Researcher: The target is a bacterial clan AA aspartic protease: MAGMGLVYAEIELVRGADVVLAQEGFIEPEQIRRCTVQALVDSGATMLAIPEIVRSQLELRKTREIEADLADGSSVSLDVVGPIEVRFQNRRTFVEAIVTPNSTTVLLGAIPMEGMDVLIDPKRQRLIVNPESPEIAKMMLM

The starting design is an antibody Fv: VH: QVQLVQSGAEVKKPGASVKVSCKAFGYTFTDHYMHWVRQAPGQGLEWVGWIYPLDGGTNYAQKFQGRVTMTRDTSISTAYMELSRLRSDDTAVYYCARGDKKTGAFMIWGQGTMVTVSS VL: DIQMTQSPSSVSASVGDRVTIACRASESISYLLNWYQQRPGKAPQLLIYAADNLASGVPSRFSGSGSGTDFTLTINSLQPEDFATYYCQQNFITPYTFGGGTKLEIK

Predicted starting complex, target first:
């Protein structure tokens, strides 16, 4: 059964470089590249992960590579791209993403979730903003 | 209970603009994406875009970029779609539809607004 | 943009028949595929979401299957009220594109 027990959220992904260019007057706000996706919420993952269609639509540039260990024990080199502004409801954060070339899934990992102060509601099985601080993100500084 | 009620039919000339309204009842208007979908006579469904009423953010299909403007008034739970520089191939029924919070699917639809563009 | 191709564009069938409608995405959309029914003169209604989940109130004779790029809507015992046009739609990534539709006519 597809999707059973999984939590998805509709999030907006915005090309961070375009946000800066628009703020500086080099492009119009209408030129900011962005898309909306259904992302799988996975607090066990670290980073935002995006498939090639998202990378291409946002024209995201490679900033570096990382190595990822696969379940079969092999390793692959993955591009890291960004910056990306992730938006969910009244929350937003800037992150980088790994590009997963053989996947069609957007994974919303712990880094963007913490940056937006969002969490999975276990009762309703959906992503919500932190109900203890609904107007503004709250973070622990250690 | 939950329903979307749209404004009435419009007849326009080429070059004009039209603004269709969609009033929401029975739910928290700011919690759901509102989508606009159109259907030309005898044709299929075409996604125009969405607005997120909480912050007014929008996303438009490329075909409509520059001609469509989606807005909302949260005090009366109403979304709007304005289409400018109308041409005859904009003749269609325009629907608003509410996106489901969990699935994103369009569970609730307005009744549709016929917009006719003719000389 | 992700193109959604439906086939056939129309089908004639008798009450009680089994009807199958196909939808193909130009790129993988996982299972993020919805099916809508539109009766003449009416707004569309959701039948199936996430490839194979029946929306509330939809009769069990409707079923969906597929993942990736190839999806199917099946009506197992066609009823007179099933005379309508059926649309698939991907909601993985904007723009949320629809298939061209399949008109189901009763012989």
């Amino acid at each position: 059964m597809a999707g059973m027990g999984l939590v998805y959220a509709e999030i907006e992904l915005v090309r961070g470089a375009d946000v800066v260019l628009a703020q500086e007057g080099f492009i119009e706000p209408e030129q900011i590249r962005r898309c909306t996706v259904q992302a799988l919420v996975d607090s066990g993952a670290t980073m935002l992960a995006i498939p090639e269609i998202v990378r291409s639509q946002l024209e995201l540039r490679k900033t570096r590579e990382i190595e990822a260990d696969l379940a079969d024990g092999s390793s692959v080199s993955l591009d890291v791209v960004g910056p990306i502004e992730v938006r969910f409801q009244n929350r937003r954060t800037f992150v980088e993403a790994i590009v997963t070339p053989n996947s069609t899934t957007v994974l919303l990992g712990a880094i963007p979730m913490e940056g937006m102060d969002v969490l999975i509601d276990p009762k309703r099985q959906r992503l919500i903003v932190n109900p203890e601080s609904p107007e503004i993100a709250k973070m622990m500084l250690m | 209970q939950v329903q979307l009620v749209q404004s009435g039919a419009e007849v326009k000339k080429p070059g004009a603009s039209v603004k269709v309204s969609c009033k929401a009842f029975g739910y928290t208007f700011t919690d759901h994406y509102m989508h606009w979908v159109r259907q030309a006579p005898g044709q299929g469904l075409e996604w125009v875009g969405w607005i997120y009423p909480l912050d007014g953010g929008t996303n438009y299909a490329q075909k409509f970029q520059g001609r469509v403007t989606m807005t909302r008034d949260t005090s009366i739970s109403t979304a709007y779609m304005e289409l400018s520089r109308l041409r005859s191939d904009d003749t269609a029924v325009y629907y608003c539809a509410r996106g489901d919070k969990k699935t994103g699917a369009f569970m609730i639809w307005g009744q549709g607004t016929m917009v006719t563009v003719s000389s | 943009d992700i193109q959604m191709t439906q086939s056939p564009s129309s089908v004639s069938a008798s009450v009680g028949d089994r009807v199958t409608i196909a939808c193909r995405a130009s790129e993988s959309i996982s299972y993020l595929l919805n099916w809508y029914q539109q009766r003449p003169g009416k707004a569309p209604q959701l039948l199936i979401y996430a490839a194979d989940n029946l929306a509330s109130g939809v009769p069990s004779r409707f079923s969906g299957s597929g993942s990736g790029t190839d999806f199917t809507l099946t009506i197992n015992s066609l009823q007179p009220e099933d005379f309508a046009t059926y649309y698939c739609q991907q909601n993985f990534i904007t723009p949320y594109t629809f298939g061209g539709g399949t008109k189901l006519e009763i012989k």

How does it sit?

Modeller: All structures and binding outcomes here are computed estimates, not measurements. Numbering is sequential along each chain; antibody residues are marked heavy or light, and the rest are the target's.

In CDR-L3, light Phe92 and light Thr94 make backbone hydrogen bonds with Gln38 and Thr36 on a target strand, while light Ile93 lies between that strand and a helix. CDR-L1 reaches Tyr8, Ile53 and Thr104. Heavy Trp50 covers Glu12 and Thr36, and CDR-H2 also meets the Gln89 loop.

Researcher: Heavy Tyr33 rests on Glu10 and heavy Tyr52 on Gln89; light Tyr31 touches Ala2, Gly3 and Tyr8, hydrogen-bonding to the last. With heavy p.Tyr33Leu + heavy p.Tyr52Leu + light p.Tyr31Glu, which way would binding move?

Modeller: Upward, by prediction, making this the parent sequence for the next edit. Both leucines keep their partners, and light Glu31 retains Ala2 and the Tyr8 bond. Light Ser30 adds a hydrogen bond to Thr104, and light Leu32 meets Tyr8. The rings seem dispensable, though no single edit can be credited.

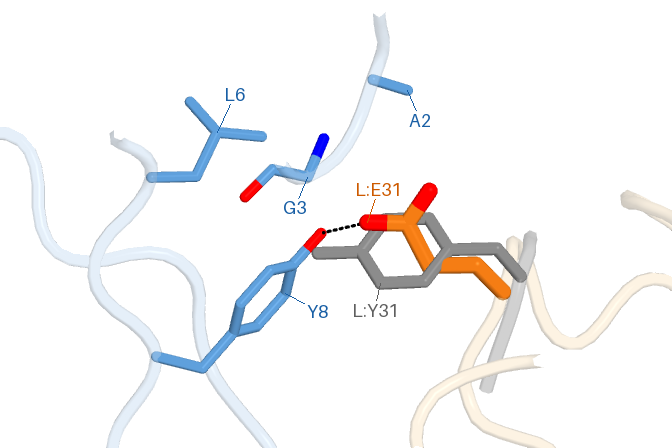
Light p.Tyr31Glu near Ala2, Gly3 and Tyr8, with the old side chain gray, the new one orange and target residues blue. These views use one predicted model apiece and draw its polar contacts as dashes; only those that persist from model to model count as bonds in the text.

Researcher: Light Glu27 lies against Ile53. Does light p.Glu27Trp tighten or loosen binding?

Modeller: It tightens in the model, and the edit joins the parent sequence. Tryptophan also covers Ile53, and light Ile93 settles against Gln57. An aromatic ring probably suits that hydrophobic helix residue better than a carboxylate does.

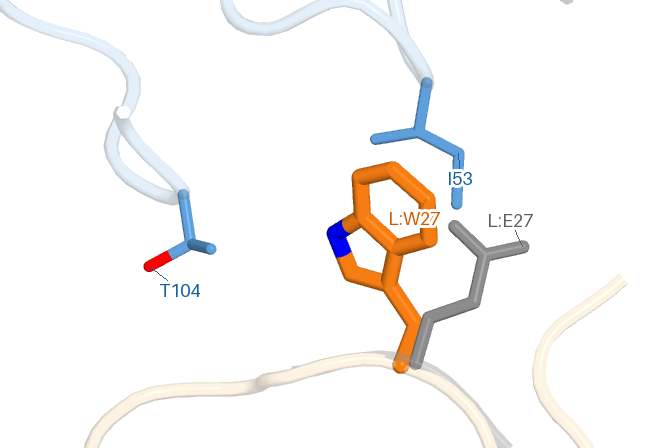
Light p.Glu27Trp beside target Ile53 and Thr104.

Researcher: Heavy Leu54 contacts Gln89 and Asn90, light Leu32 contacts Tyr8 and Gln38, and light Pro95 grazes Gln57. Does heavy p.Leu54Asn + light p.Leu32Gln + light p.Pro95Leu gain affinity?

Modeller: No, predicted affinity falls sharply, and no reliable pose emerges. Making two packing residues polar could be responsible, as could losing a proline that may shape CDR-L3.

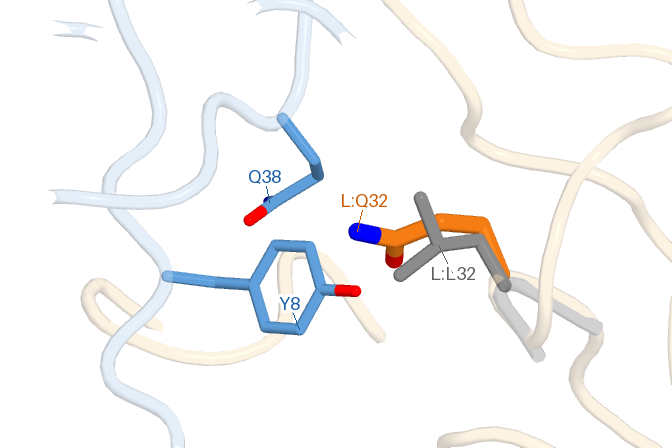
Light p.Leu32Gln overlaid on the parent pose, near target Tyr8 and Gln38.

Researcher: Light Asn53, in CDR-L2, only brushes Met1 and Ala2. Is light p.Asn53Tyr an improvement?

Modeller: No, a predicted regression. The tyrosine leans on Ala2, but heavy Thr103 loses its backbone hydrogen bond to Gln38. Packing against a probably mobile chain end may be worth little.

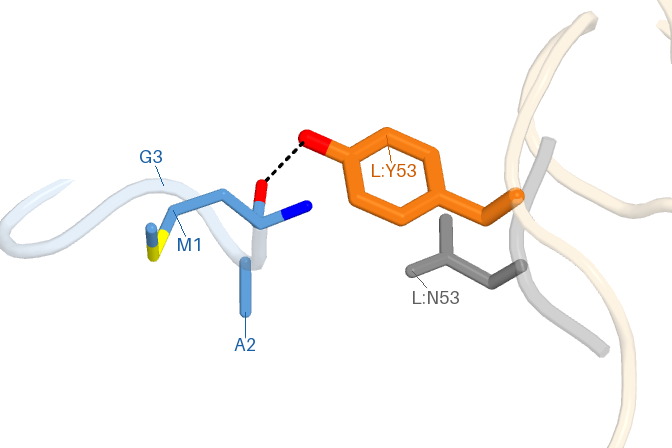
Light p.Asn53Tyr beside target Met1, Ala2 and Gly3.

Researcher: Heavy Leu54 sits on Gln89 and Asn90. In CDR-H3, heavy Lys101 is near Arg126 and heavy Thr103 bonds to Gln38. Where would heavy p.Leu54Asp + heavy p.Lys101Tyr + heavy p.Thr103Gly take binding?

Modeller: Far downward, the prediction says. The new residues only skim Asn90, Arg126 and Gln38, respectively. Lost packing and the missing backbone bond are plausible causes, but their shares cannot be separated.

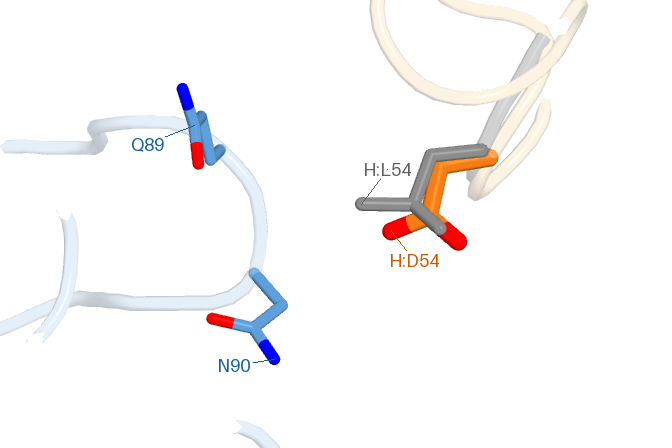
Heavy p.Leu54Asp beside target Gln89 and Asn90.

Researcher: Besides its backbone bond to Gln38, light Phe92 presses against Ile53 and Val106. Is binding tighter or looser with light p.Phe92Asp?

Modeller: Much looser, as modelled, with no dependable placement of the antibody. This lone edit suggests that the hydrophobic patch needs covering and tolerates a small charged group poorly.

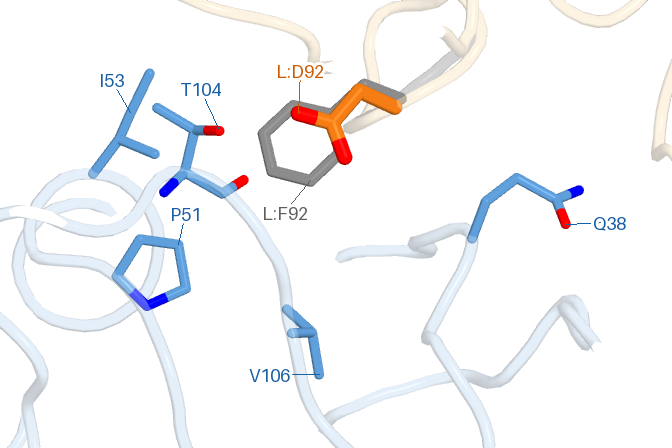
Light p.Phe92Asp among target Gln38, Ile53 and Val106.

Researcher: Heavy Lys101 holds its positive charge close to that of Arg126. Is heavy p.Lys101Ser a gain-of-affinity edit?

Modeller: No, it reduces computed affinity. Serine removes the like-charge pairing and hydrogen-bonds to Arg126, so the contacts do not explain the decline.

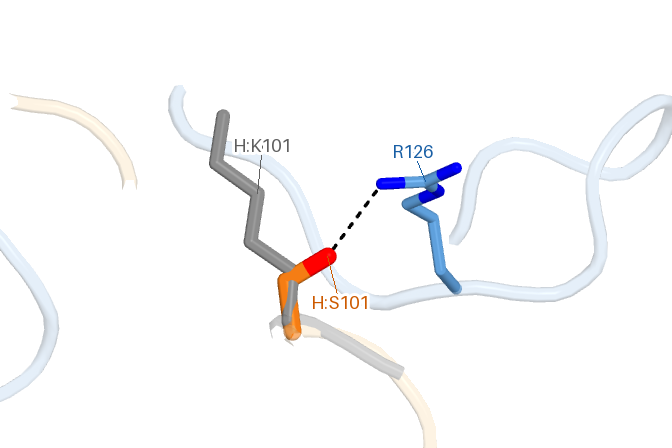
Heavy p.Lys101Ser beside target Arg126.

Researcher: Heavy Lys102 skims Tyr8, Gln38, Arg124 and Gln125. Light Ser28 touches Thr104, while light Tyr96 touches Thr36 and hydrogen-bonds to Glu10. Does heavy p.Lys102Arg + light p.Ser28Ala + light p.Tyr96Asn improve binding?

Modeller: No, it is predicted to be worse. The arginine makes only glancing contacts and the alanine stays on Thr104, but light Asn96 has no stable partner. Heavy Thr103 also loses its Gln38 bond. Asparagine may be too short to reach Glu10, though that edit is not isolated.

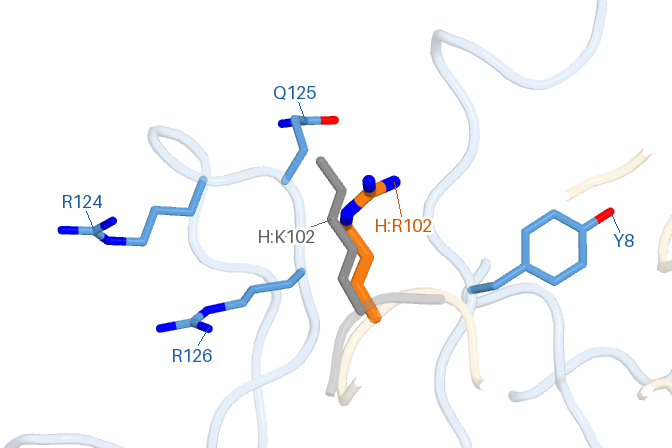
Heavy p.Lys102Arg near target Tyr8, Arg124, Gln125 and Arg126.

Researcher: Light Asn91 has only marginal contact with Gln38. If the parent sequence acquires light p.Asn91Leu, which way does binding go?

Modeller: Steeply downward in the prediction, leaving the pose uncertain. So slight a contact cannot account for that; perhaps the asparagine supports the shape of CDR-L3.

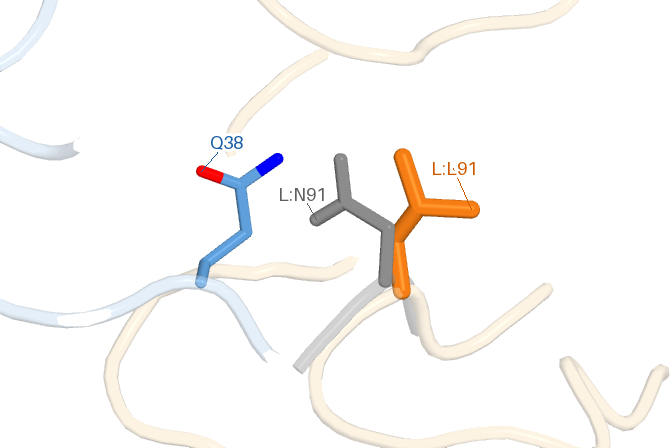
Light p.Asn91Leu beside target Gln38.

Researcher: Light Trp27 covers Ile53, light Asn91 grazes Gln38, and light Ile93 nestles among Cys35, Val37, Val54 and Gln57. Does light p.Trp27Ile + light p.Asn91Tyr + light p.Ile93Glu tighten or loosen binding?

Modeller: It is expected to loosen greatly, and no trustworthy complex results. Glutamate in a largely nonpolar pocket is one suspect, but light position 91 has already proved sensitive, and the ring over Ile53 goes too.

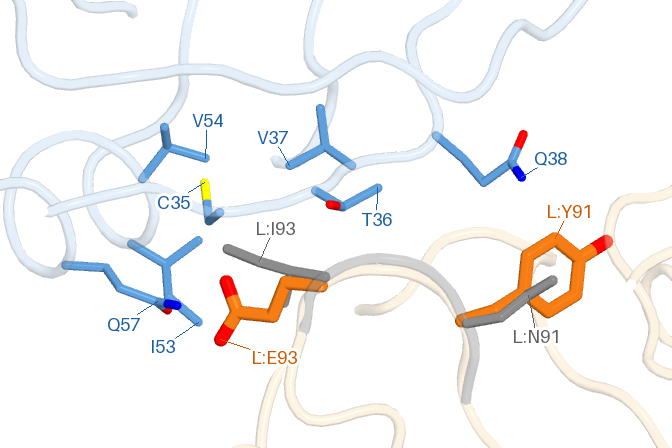
Light p.Ile93Glu + light p.Asn91Tyr overlaid on the parent pose, near target Cys35, Val37, Gln38 and Val54.

Researcher: Heavy Asp55 forms a salt bridge with target Arg92. Does heavy p.Asp55Thr raise affinity?

Modeller: Yes, predicted affinity improves, and the parent sequence takes this edit. Threonine rests against Asn90, while heavy Leu52 gains packing with Gln89 and heavy Lys101 with Arg126. That closer fit apparently outweighs losing both the salt bridge and the bond from heavy Thr103 to Gln38.

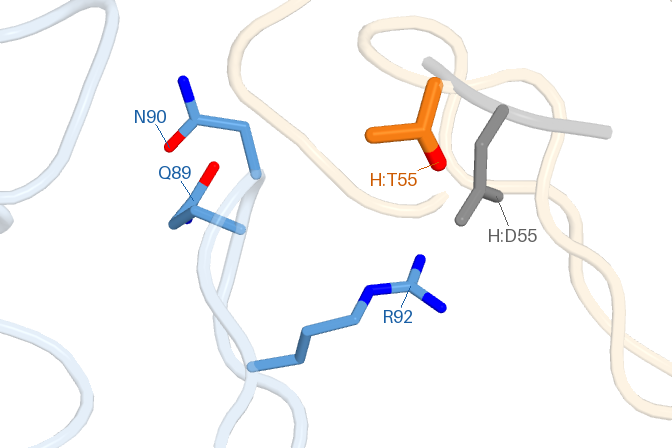
Heavy p.Asp55Thr near target Gln89, Asn90 and Arg92.

Researcher: Light Ser28 bonds to Thr104, light Glu31 touches Ala2 and bonds to Tyr8, and light Phe92 covers Ile53 and Val106. Is light p.Ser28Thr + light p.Glu31Trp + light p.Phe92Gln an improvement?

Modeller: No, a large regression in the model. The threonine touches Thr104 and the tryptophan spreads over Ala2, Gly3 and Tyr8, but both hydrogen bonds vanish, and light Leu32 leaves Tyr8. Glutamine keeps the backbone bond to Gln38 without covering the hydrophobic patch, which probably contributes to the loss.

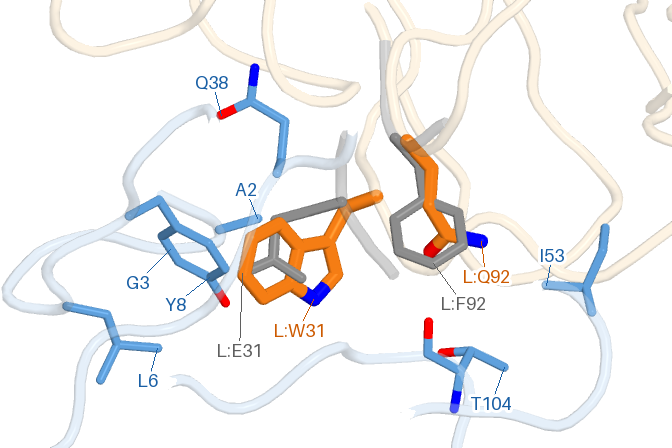
Light p.Phe92Gln + light p.Glu31Trp near target Ala2, Tyr8, Gln38 and Ile53.

Researcher: Light Ser28 both touches and hydrogen-bonds to Thr104. Which direction would binding move with light p.Ser28Asp?

Modeller: Probably nowhere; the prediction stays about flat, so the parent sequence keeps serine. Aspartate makes the same contacts, suggesting that either small polar residue serves at this loop.

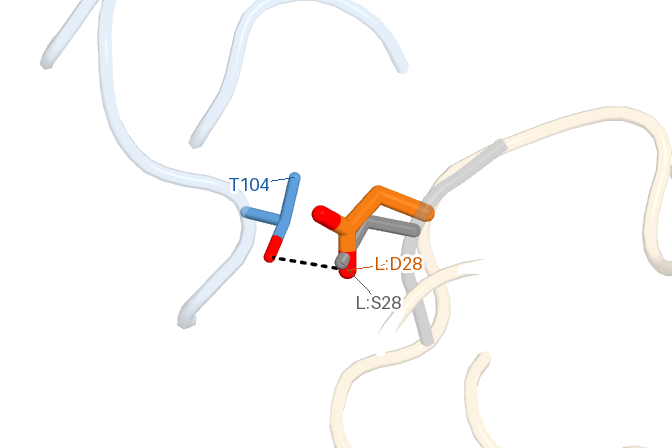
Light p.Ser28Asp beside target Thr104.

Researcher: Light Leu32 meets Tyr8 and Gln38, light Ile93 fills its pocket by Val37 and Val54, and light Tyr96 bonds to Glu10. With light p.Leu32Gln + light p.Ile93Ser + light p.Tyr96Asn, is binding tightened or loosened?

Modeller: Greatly loosened, by prediction, with a pose too doubtful to read contacts from. The edits probably strip away nonpolar packing and the reach to Glu10 together, so none can be blamed alone.

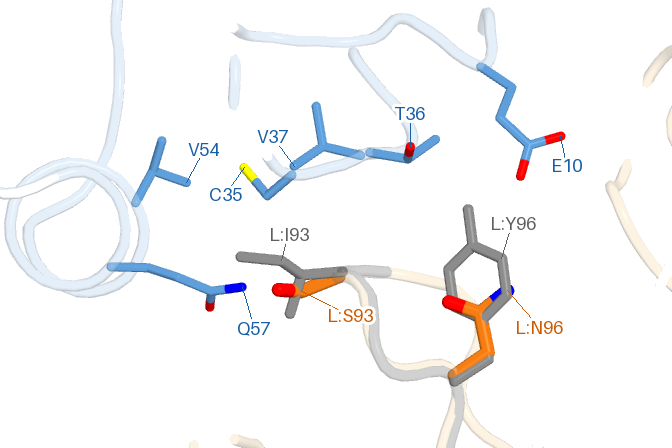
Light p.Ile93Ser + light p.Tyr96Asn overlaid on the parent pose, near target Glu10, Cys35, Val37 and Val54.

Researcher: Heavy Asp31 brushes Gln89, heavy Leu52 lies against it, and light Phe92 sits over Ile53 and Val106. Does heavy p.Asp31Pro + heavy p.Leu52Val + light p.Phe92Leu gain affinity?

Modeller: No, computed affinity drops steeply, and the antibody cannot be placed reliably. Leucine may not replace the ring adequately, but proline could also distort CDR-H1, and valine could fall short of Gln89.

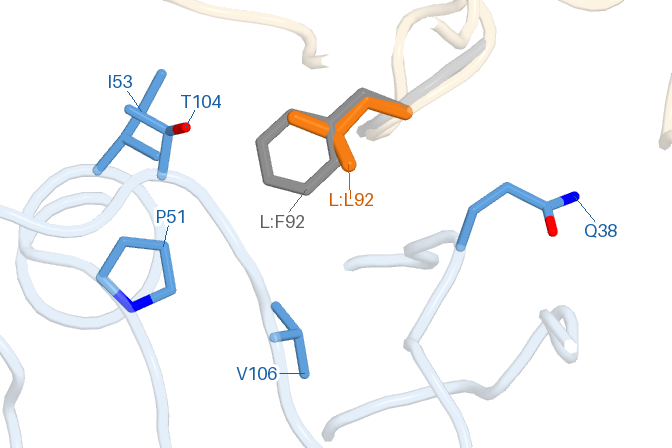
Light p.Phe92Leu overlaid on the parent pose, near target Gln38, Ile53 and Val106.

Researcher: Heavy Leu52 contacts Gln89, heavy Gly104 just reaches Glu10 and Gln38, and light Tyr96 bonds to Glu10. Is the heavy p.Leu52Val + heavy p.Gly104Gln + light p.Tyr96Asn variant an improvement?

Modeller: No, a major predicted regression, without a credible pose. Glutamine may crowd a space that glycine fits, although both other edits also appear in earlier variants that fare poorly.

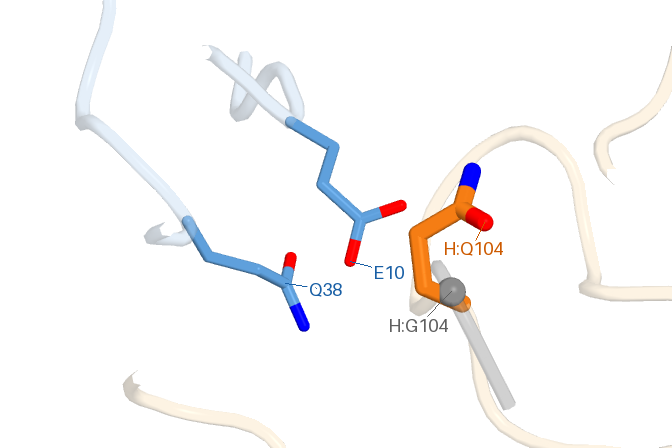
Heavy p.Gly104Gln beside target Glu10 and Gln38.

Researcher: Which variant ranks best overall?

Modeller: The one carrying heavy p.Tyr33Leu + heavy p.Tyr52Leu + heavy p.Asp55Thr + light p.Glu27Trp + light p.Tyr31Glu. Its predicted binding is far better than the starting design's, and its interface is modelled with confidence. Its sequence is: VH: QVQLVQSGAEVKKPGASVKVSCKAFGYTFTDHLMHWVRQAPGQGLEWVGWILPLTGGTNYAQKFQGRVTMTRDTSISTAYMELSRLRSDDTAVYYCARGDKKTGAFMIWGQGTMVTVSS VL: DIQMTQSPSSVSASVGDRVTIACRASWSISELLNWYQQRPGKAPQLLIYAADNLASGVPSRFSGSGSGTDFTLTINSLQPEDFATYYCQQNFITPYTFGGGTKLEIK

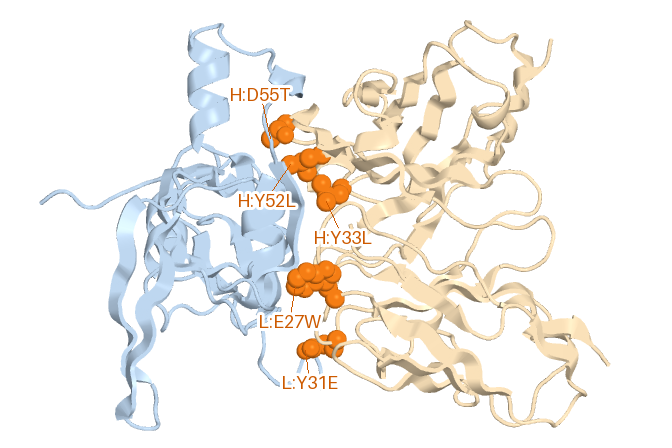
The whole final complex, with the target pale blue, the binder pale orange and side chains that differ from the start as orange spheres.

Researcher: What does this target want from a binder?

Modeller: The predictions favor a CDR-L3 whose backbone pairs with Thr36 and Gln38, with light Phe92 over Ile53 and Val106, light Asn91 preserved, and tryptophan at light 27 also covering Ile53. Combined edits suggest, less firmly, keeping nonpolar residues at light 32 and 93 and a tyrosine at light 96 to reach Glu10. Light 28 accepts serine or aspartate as a partner for Thr104.

On the heavy chain, they favor leucines at 33, 52 and 54 and threonine at 55, packing against Glu10, Gln89 and Asn90, alongside the unvaried heavy Trp50. Lysine is preferred to serine at heavy 101 despite nearby Arg126, so charge pairing alone is a poor guide. They argue against adding a ring near the target's N-terminus and, most strongly, against disturbing light Asn91 or putting polar or charged side chains where CDR-L3 meets the target's hydrophobic surface.